Student: How does a nanobody grip a surface where acidic side chains sit beside hydrophobic ones, with lysines close by? That is the problem posed by this site on UPF0102 protein TDE_2303 from Treponema denticola.

The target sequence is: MDSLGSKGESRIAEWLTDKDYLILEKNWRTRTGEIDIIALDKTEQTSSGGILVFIEVKTLLKTELSDLDLIINKKKQERIIKTAKHFLANNRKYNKMYIRFDVIVLRSNPFLEQPLEILHLKDAFGDCYD

The starting nanobody (VHH) is: QVQLVESGGGLVQAGGSLRLSCAASGRTSSVRAMAWFRRAPGKEREFVAAINWRSGYTYYTDSVKGRFTISRDHAKNTVSLQMNSLRPEDTAVYYCAAAGYASYSGDAYTSWGQGTRVTVSA

Modelled complex:
């Protein structure tokens, strides 16, 4: 029932919880696009109570990392940013929070009971050169 | 696969304290988060507090911060909610929940207790 991508996203949500992130949404969709995971990084305390993180998840089995920029092209980045702005408009309690856009790459098969191989690219892109 | 049983609800005067407990059983190895939600009369269920089961890191809704403390006991497979300085607006049925990841959203939680009623009189 779960696709490779969907299972990967679920395993990343579990992994982020192990890092003390709080998951706000998975697969949040609007007409402008989809954000794979929206989370709060509560481990870095700010005056606004953490960092709001918009996360793109990629499951890339046996793929070299040099291709990562090609996977998140500028058009897709723009759609994610536009969709994130829509989330903020609908959730004004986060308006003053620092915002970060991350890419998380799962390098191992999410259906297997083996340890996950994860590359977490924090602050991987942003509006106006973040 | 995870069964949750709450206890500790009751009637208490404003300013008082109450401690809720939730015992987890079954296949708890997949649990990464346990949480308390509440449903006040005529309102939607809302998030109260959560705890990262493995690390002990905690999350609270703003209205309970400083008054409520969530804690866990690995040996007993329980999570507790210590509720101090109770107010009439804390009156609700309180539900224990468990999930593979921590969230403010009730939709994330795959196992739920039956609820325990808390009434705070003026």
């Amino acid at each position: 029932m779960d696709s490779l991508g969907s299972k990967g996203e679920s395993r990343i949500a579990e992994w982020l919880t192990d890092k003390d992130y709080l998951i706000l949404e998975k697969n949040w969709r609007t007409r402008t696009g989809e954000i794979d995971i929206i989370a709060l990084d509560k481990t870095e305390q700010t005056s606004s109570g953490g960092i709001l993180v918009f996360i793109e998840v990629k499951t890339l089995l046996k793929t070299e990392l040099s291709d990562l920029d090609l996977i998140i092209n500028k058009k897709k980045q723009e759609r994610i940013i536009k969709t994130a702005k829509h989330f903020l408009a609908n959730n004004r309690k986060y308006n003053k929070m620092y915002i970060r856009f991350d890419v998380i790459v799962l390098r191992s098969n999410p259906f297997l009971e083996q340890p996950l191989e994860i590359l977490h690219l924090k602050d991987a892109f942003g509006d106006c050169y973040d | 696969q995870v069964q949750l049983v709450e206890s500790g609800g009751g009637l208490v005067q404003a300013g008082g304290s109450l401690r809720l407990s939730c015992a987890a059983s079954g296949r708890t190895s997949s649990v990464r988060a346990m949480a308390w939600f509440r449903r006040a009369p005529g309102k939607e269920r809302e998030f109260v507090a959560a705890i990262n089961w493995r690390s002990g890191y905690t999350y609270y809704t703003d209205s309970v911060k400083g008054r409520f403390t969530i804690s866990r006991d690995h040996a007993k497979n329980t999570v507790s909610l210590q509720m101090n300085s109770l107010r009439p607006e804390d009156t609700a049925v309180y539900y224990c929940a468990a999930a593979g990841y921590a969230s403010y959203s009730g939709d994330a939680y795959t196992s739920w207790g039956q609820g325990t009623r808390v009434t705070v009189s003026a």

Tutor: It has to match each patch in turn. In the starting model, the binder's CDR1 and CDR2 loops meet the target's acidic Glu14, Asp18 and Asp20, while CDR3 lies against a helix and the strand carrying Leu22, Ile23 and Leu24. Numbering is sequential along each chain, with no antibody scheme applied. Every structure and effect on binding here comes from computation rather than experiment.

Student: What does Ser103→Asp do in the binder's CDR3?

Tutor: It is predicted to diminish binding sharply. Serine rests against target Ile23 and hydrogen-bonds to its backbone, whereas the aspartate design has no reliable bound arrangement. A negative charge may be costly to bury beside this hydrophobic strand. The start remains the running best.

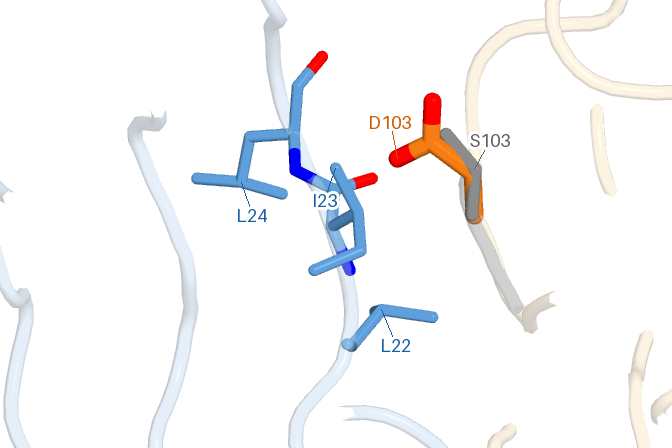
Ser103→Asp laid onto the earlier pose, with the old side chain gray, the new one orange, and target Leu22, Ile23 and Leu24 blue. Throughout, dashed lines are the polar contacts of just the one model drawn; the text follows the consensus of the predictions, so the two can differ.

Student: And Tyr101→Leu, in the same loop?

Tutor: That is expected to hurt badly. The tyrosine spans target Ala13 on the helix and Ile23 and Lys26 on the strand. With leucine, the binder's placement becomes uncertain, suggesting that a smaller, branched hydrophobe cannot replace the broad ring.

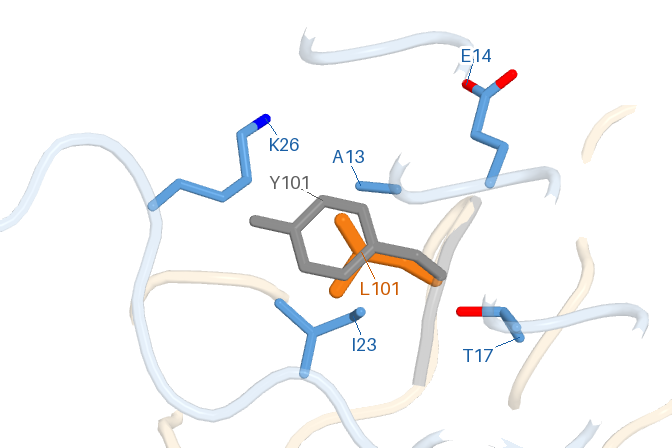
Tyr101→Leu beside target Ala13, Glu14, Thr17, Ile23 and Lys26.

Student: What about its neighbour, with Ala102→Asp?

Tutor: Binding is predicted to diminish greatly. The alanine's backbone hydrogen-bonds to target Thr17 and to the backbone of Ile23, and no dependable complex emerges with aspartate. A main chain held so close probably leaves little room for a larger, charged group.

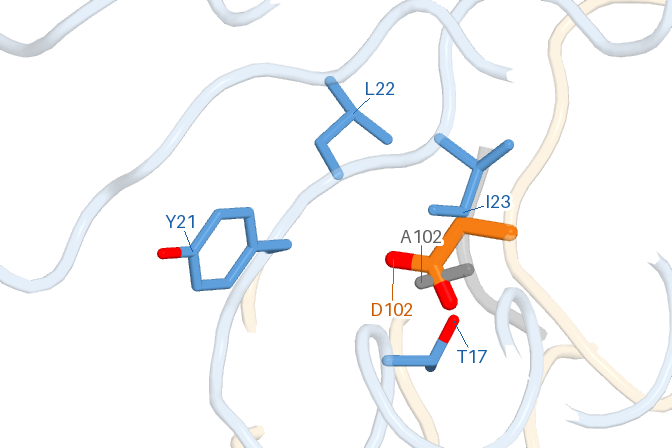
Ala102→Asp with target Thr17, Tyr21, Leu22 and Ile23.

Student: How does Tyr59→Gly fare in CDR2?

Tutor: It is expected to hurt severely. This binder tyrosine lies against target Leu22 and Lys42 and hydrogen-bonds to the backbone of Asp20. The glycine design cannot be placed with confidence, plausibly because it removes that packing surface and loosens the binder's backbone.

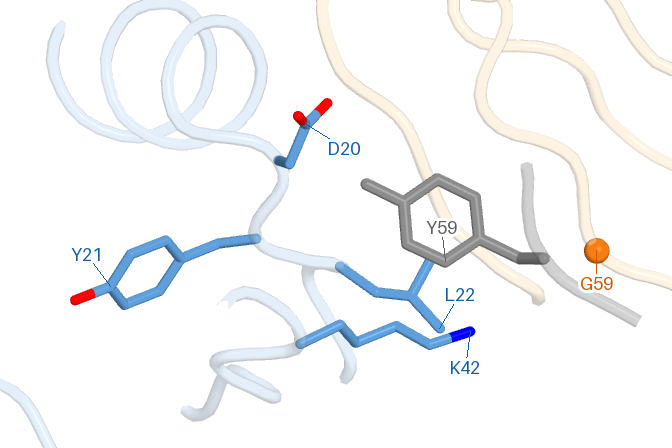
Tyr59→Gly near target Asp20, Tyr21, Leu22 and Lys42.

Student: What happens with Ala102→Asn?

Tutor: This too is predicted to diminish binding steeply. Alanine's backbone bonds to target Thr17 and Ile23 give way to an uncertain interface. Asparagine is neutral and about as large as aspartate, so charge alone cannot explain both results. Bulk or buried polarity seems likelier.

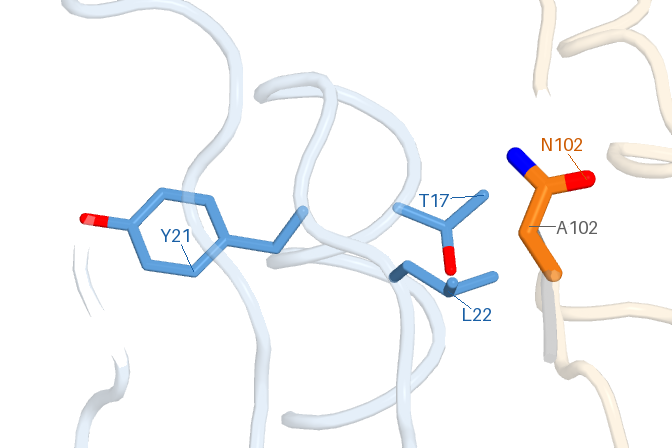
Ala102→Asn alongside target Thr17, Tyr21 and Leu22.

Student: And Tyr101→Thr?

Tutor: It is expected to hurt a great deal. Where tyrosine reaches target Ala13, Ile23 and Lys26, threonine yields no trustworthy fit. Its short side chain presumably cannot bridge helix and strand.

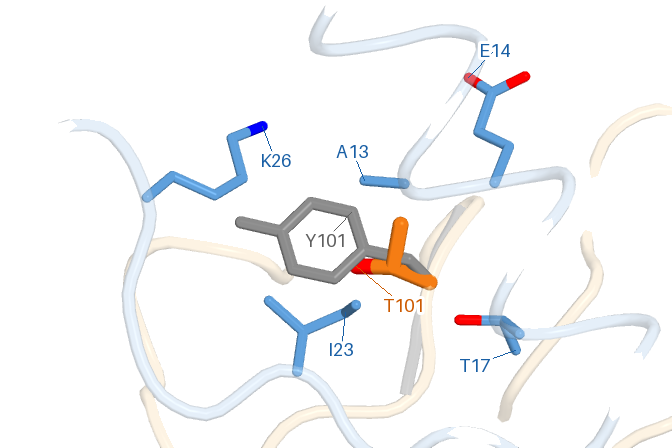
Tyr101→Thr with target Ala13, Glu14, Thr17, Ile23 and Lys26.

Student: What does Gly100→Lys do in CDR3?

Tutor: It is predicted to diminish binding heavily. Glycine only grazes target Glu14. Lysine might seem a natural partner for that acid, but the design has no well-defined bound position. The loop may need glycine's small size or its unusual range of backbone angles.

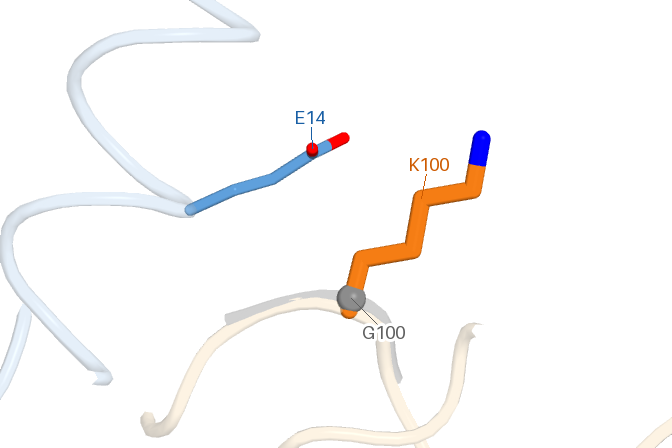
Gly100→Lys next to target Glu14.

Student: How about Arg32→Thr in CDR1?

Tutor: That substitution is expected to hurt greatly. The binder's arginine lies along target Glu14 and forms salt bridges with it and Asp18. Threonine has neither the reach nor the charge for those pairings, which may be why the modelled complex becomes unreliable.

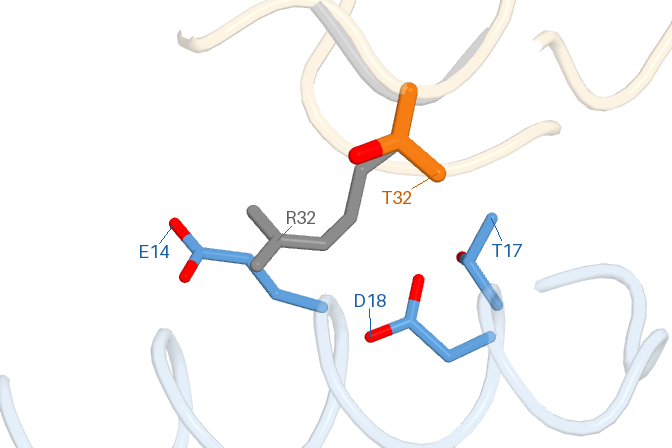
Arg32→Thr laid onto the earlier pose, beside target Glu14, Thr17 and Asp18.

Student: What comes of Ser103→Ala?

Tutor: It is predicted to boost binding. Alanine gives up serine's hydrogen bond to the target's Ile23 backbone and only brushes Leu22 and Ile23. However, binder Tyr104 gains a backbone-to-backbone hydrogen bond with Ile23, while losing its packing against target Leu22 and Leu40. Binder Arg32 also settles against target Thr17.

A small, nonpolar residue may let the loop pair more directly with the strand. That would also suggest that aspartate's trouble here goes beyond losing serine's hydroxyl. This design becomes the running best.

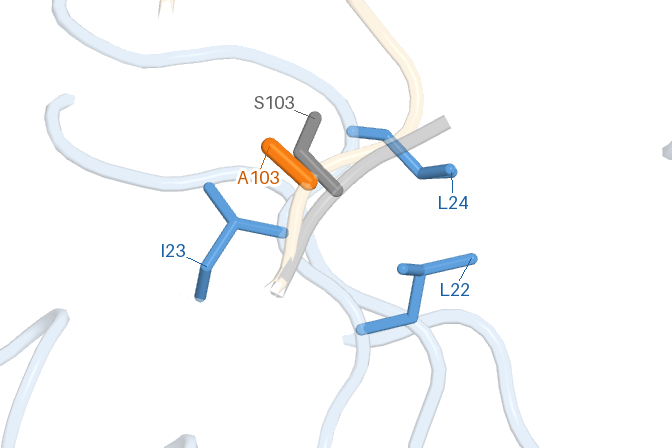
Ser103→Ala beside target Leu22, Ile23 and Leu24.

Student: With Ala103 carried forward, what does Tyr101→Arg do?

Tutor: It is expected to hurt considerably. The ring's contacts with target Ala13, Ile23 and Lys26 have no credible replacement in the model. Arginine is long enough, but probably suits this partly hydrophobic patch poorly, and it would bring positive charge near Lys26.

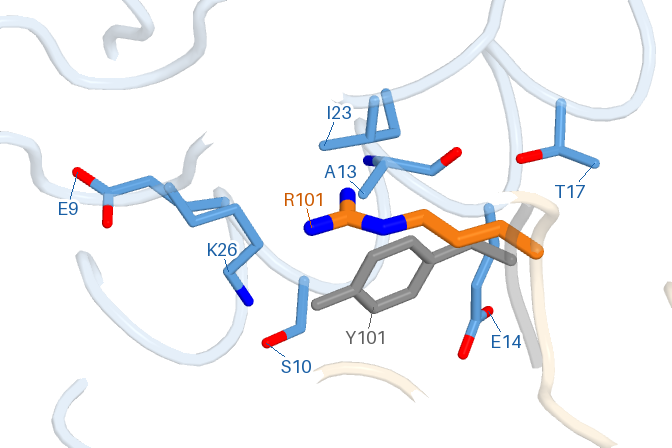
Tyr101→Arg laid onto the earlier pose, among target residues including Ala13, Glu14, Ile23 and Lys26.

Student: And Ala102→Asp on this background?

Tutor: Again, binding is predicted to diminish sharply. The arrangement that holds the alanine's backbone against target Thr17 and Ile23 is no longer assured. Having alanine next door apparently does not make room for aspartate.

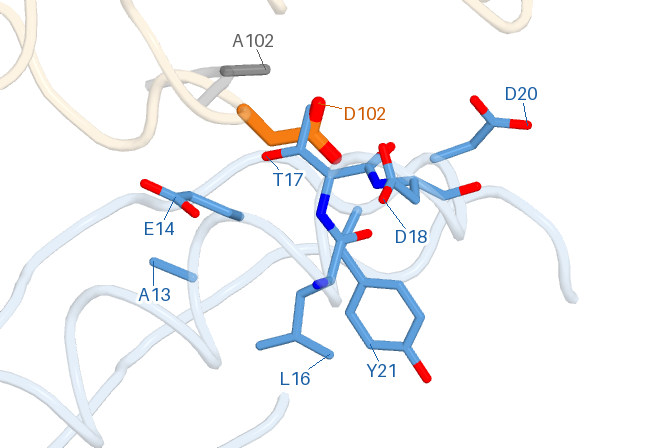
Ala102→Asp laid onto the earlier pose, among target residues including Leu16, Thr17, Asp18 and Tyr21.

Student: What about Tyr104→Arg in CDR3?

Tutor: That is expected to help. Both residues contact target Leu24 and make the backbone hydrogen bond with Ile23. In the running best, tyrosine also hydrogen-bonds to target Lys93, while arginine loses that bond and places a like charge nearby. These contacts do not explain the gain. Arg104 joins Ala103 in the new running best.

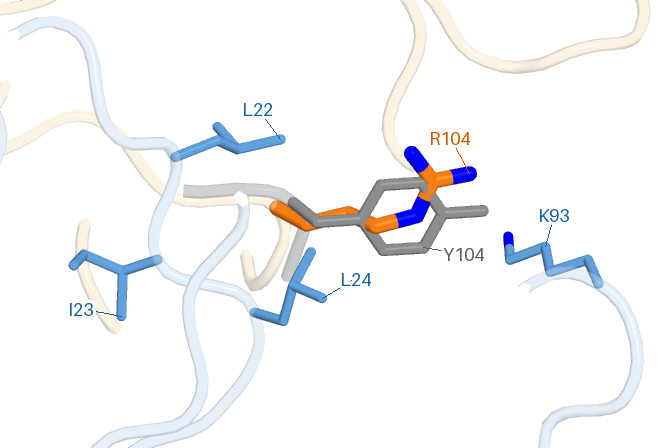
Tyr104→Arg with target Leu22, Ile23, Leu24 and Lys93.

Student: How does Arg32→Tyr compare with that design?

Tutor: It is predicted to diminish binding severely. Arginine nestles against target Glu14, Thr17 and Asp18, pairing with the acids, whereas the tyrosine design finds no convincing position. As with threonine, the positive charge is gone, and aromatic bulk appears unable to compensate.

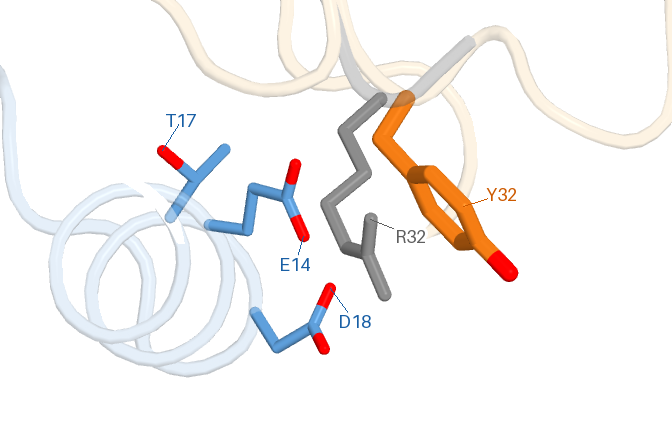
Arg32→Tyr laid onto the earlier pose, near target Glu14, Thr17 and Asp18.

Student: And Gly100→Tyr?

Tutor: This is expected to hurt badly. Tyrosine presses against target Glu14, which glycine hardly reaches, so the contacts alone do not account for the loss. Taken with the lysine result, it suggests that a large side chain here crowds or strains the binder's loop.

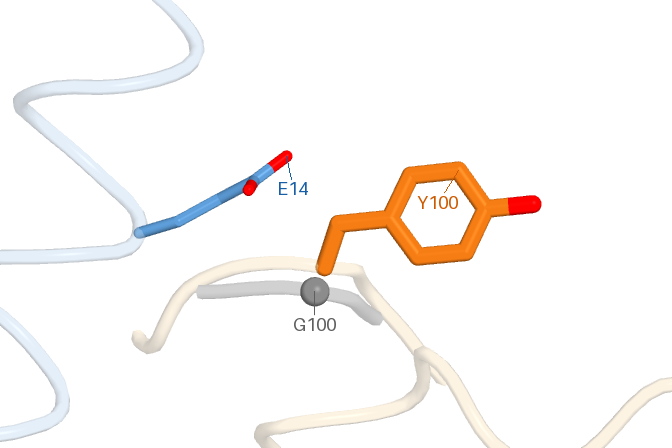
Gly100→Tyr beside target Glu14.

Student: What does Ala102→Asp do with both Ala103 and Arg104 in the binder?

Tutor: It is still expected to hurt greatly. Alanine supports the backbone bonds to target Thr17 and Ile23, while aspartate leaves the whole placement in doubt. The same result across these backgrounds points to a local constraint.

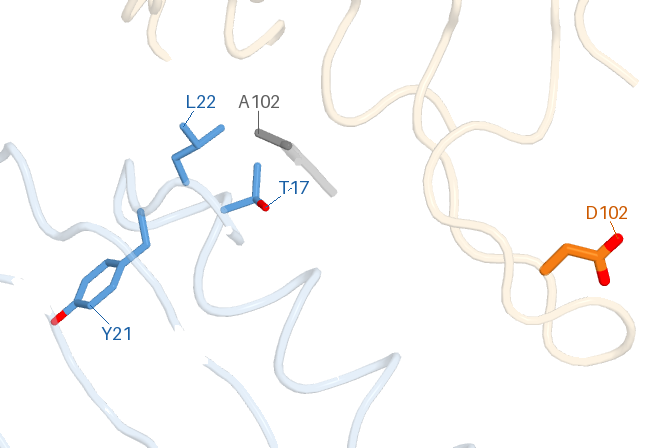
Ala102→Asp laid onto the earlier pose, with target Thr17, Tyr21 and Leu22.

Student: What happens with Tyr59→Trp?

Tutor: The substitution is predicted to boost binding. Tyrosine's hydrogen bond to the target's Asp20 backbone and its contact with Lys42 are lost, but tryptophan spreads across Asp20, Tyr21 and Leu22. Alongside the glycine result, this suggests that broad packing matters more here than that hydrogen bond. The running best now carries Trp59 as well.

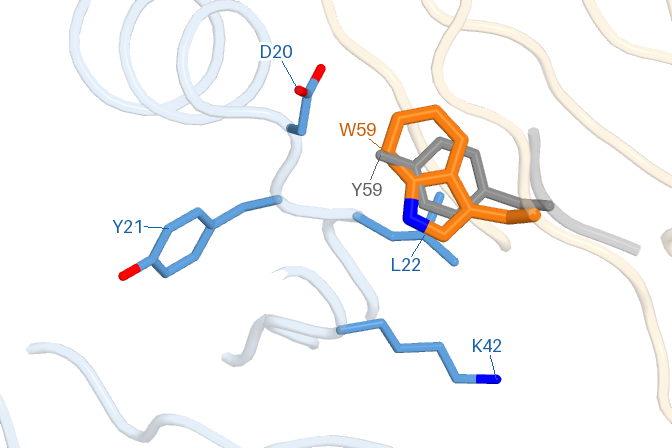
Tyr59→Trp beside target Asp20, Tyr21, Leu22 and Lys42.

Student: How does Tyr101→Phe fare?

Tutor: It is predicted to diminish binding, though less drastically than the other substitutions at this position. Phenylalanine keeps the contacts that tyrosine now makes with target Ala13, Glu14, Ile23 and Lys26, consistent with the ring doing much of the work. The hydroxyl seems to add something, but the contacts do not show what. Tyrosine stays.

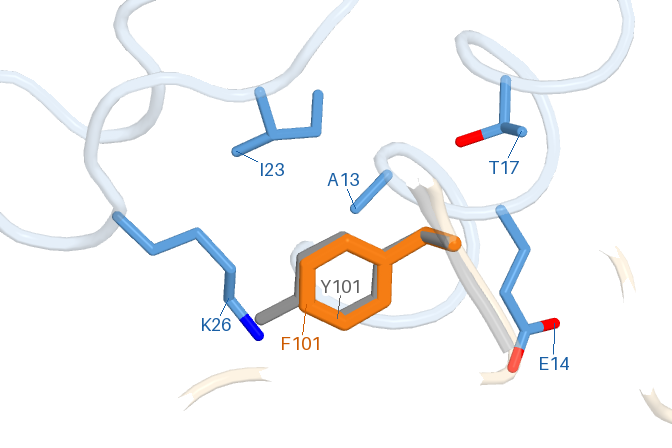
Tyr101→Phe with target Ala13, Glu14, Thr17, Ile23 and Lys26.

Student: And Arg32→Tyr in the design carrying Trp59?

Tutor: Once more, it is expected to hurt severely. Arginine's salt bridges to target Glu14 and Asp18 and its contact with Thr17 give way to a poorly defined complex. The altered CDR2 packing does not seem to relieve the need for that charge pairing.

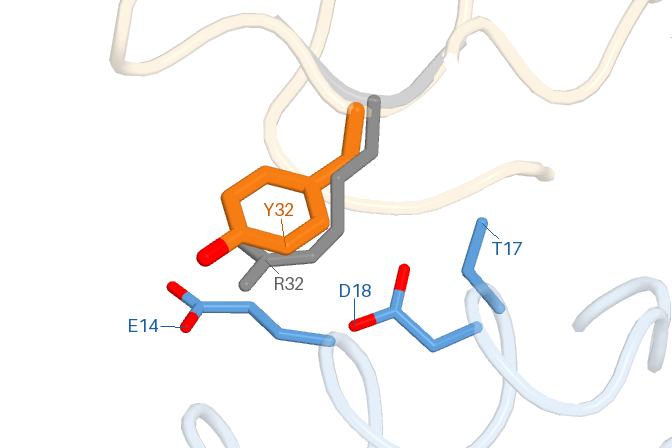
Arg32→Tyr beside target Glu14, Thr17 and Asp18.

Student: Which design ranks best overall?

Tutor: The one combining Tyr59→Trp, Ser103→Ala and Tyr104→Arg. Together these substitutions are predicted to boost binding greatly over the start, and the interface is modelled with confidence.

Its sequence is: QVQLVESGGGLVQAGGSLRLSCAASGRTSSVRAMAWFRRAPGKEREFVAAINWRSGYTWYTDSVKGRFTISRDHAKNTVSLQMNSLRPEDTAVYYCAAAGYAARSGDAYTSWGQGTRVTVSA

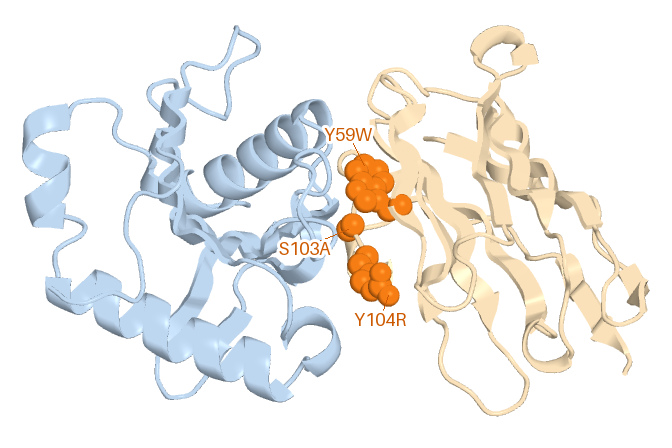
The whole final complex, with the target pale blue, the binder pale orange, and the substituted side chains Trp59, Ala103 and Arg104 as orange spheres.

Student: So what does this target want from a binder?

Tutor: The predictions favor arginine at binder position 32, facing the target's helical acids Glu14 and Asp18, and a broad aromatic at 59, preferably tryptophan, covering target Asp20 through Leu22. In CDR2, binder Arg54 also pairs with target Asp18, Asn52 and Ser55 hydrogen-bond to target Asp20, and Tyr57 leans on target Asp20 and Lys42, although no substitution tests their importance.

In CDR3, they favor glycine at 100, tyrosine at 101 to span helix and strand, and alanines at 102 and 103. Those small residues probably let the binder's backbone at 102 and 104 hydrogen-bond with target Ile23. Arginine is preferred to tyrosine at 104, for reasons that remain unclear.

The predictions argue against losing the charge at 32, removing the ring at 59 or 101, adding bulk at 100, placing aspartate or asparagine at 102, and placing aspartate at 103. What they favor overall is positive charge against the acidic helix, aromatic rings over the neighbouring surfaces, and side chains small enough for backbone to meet backbone along the strand.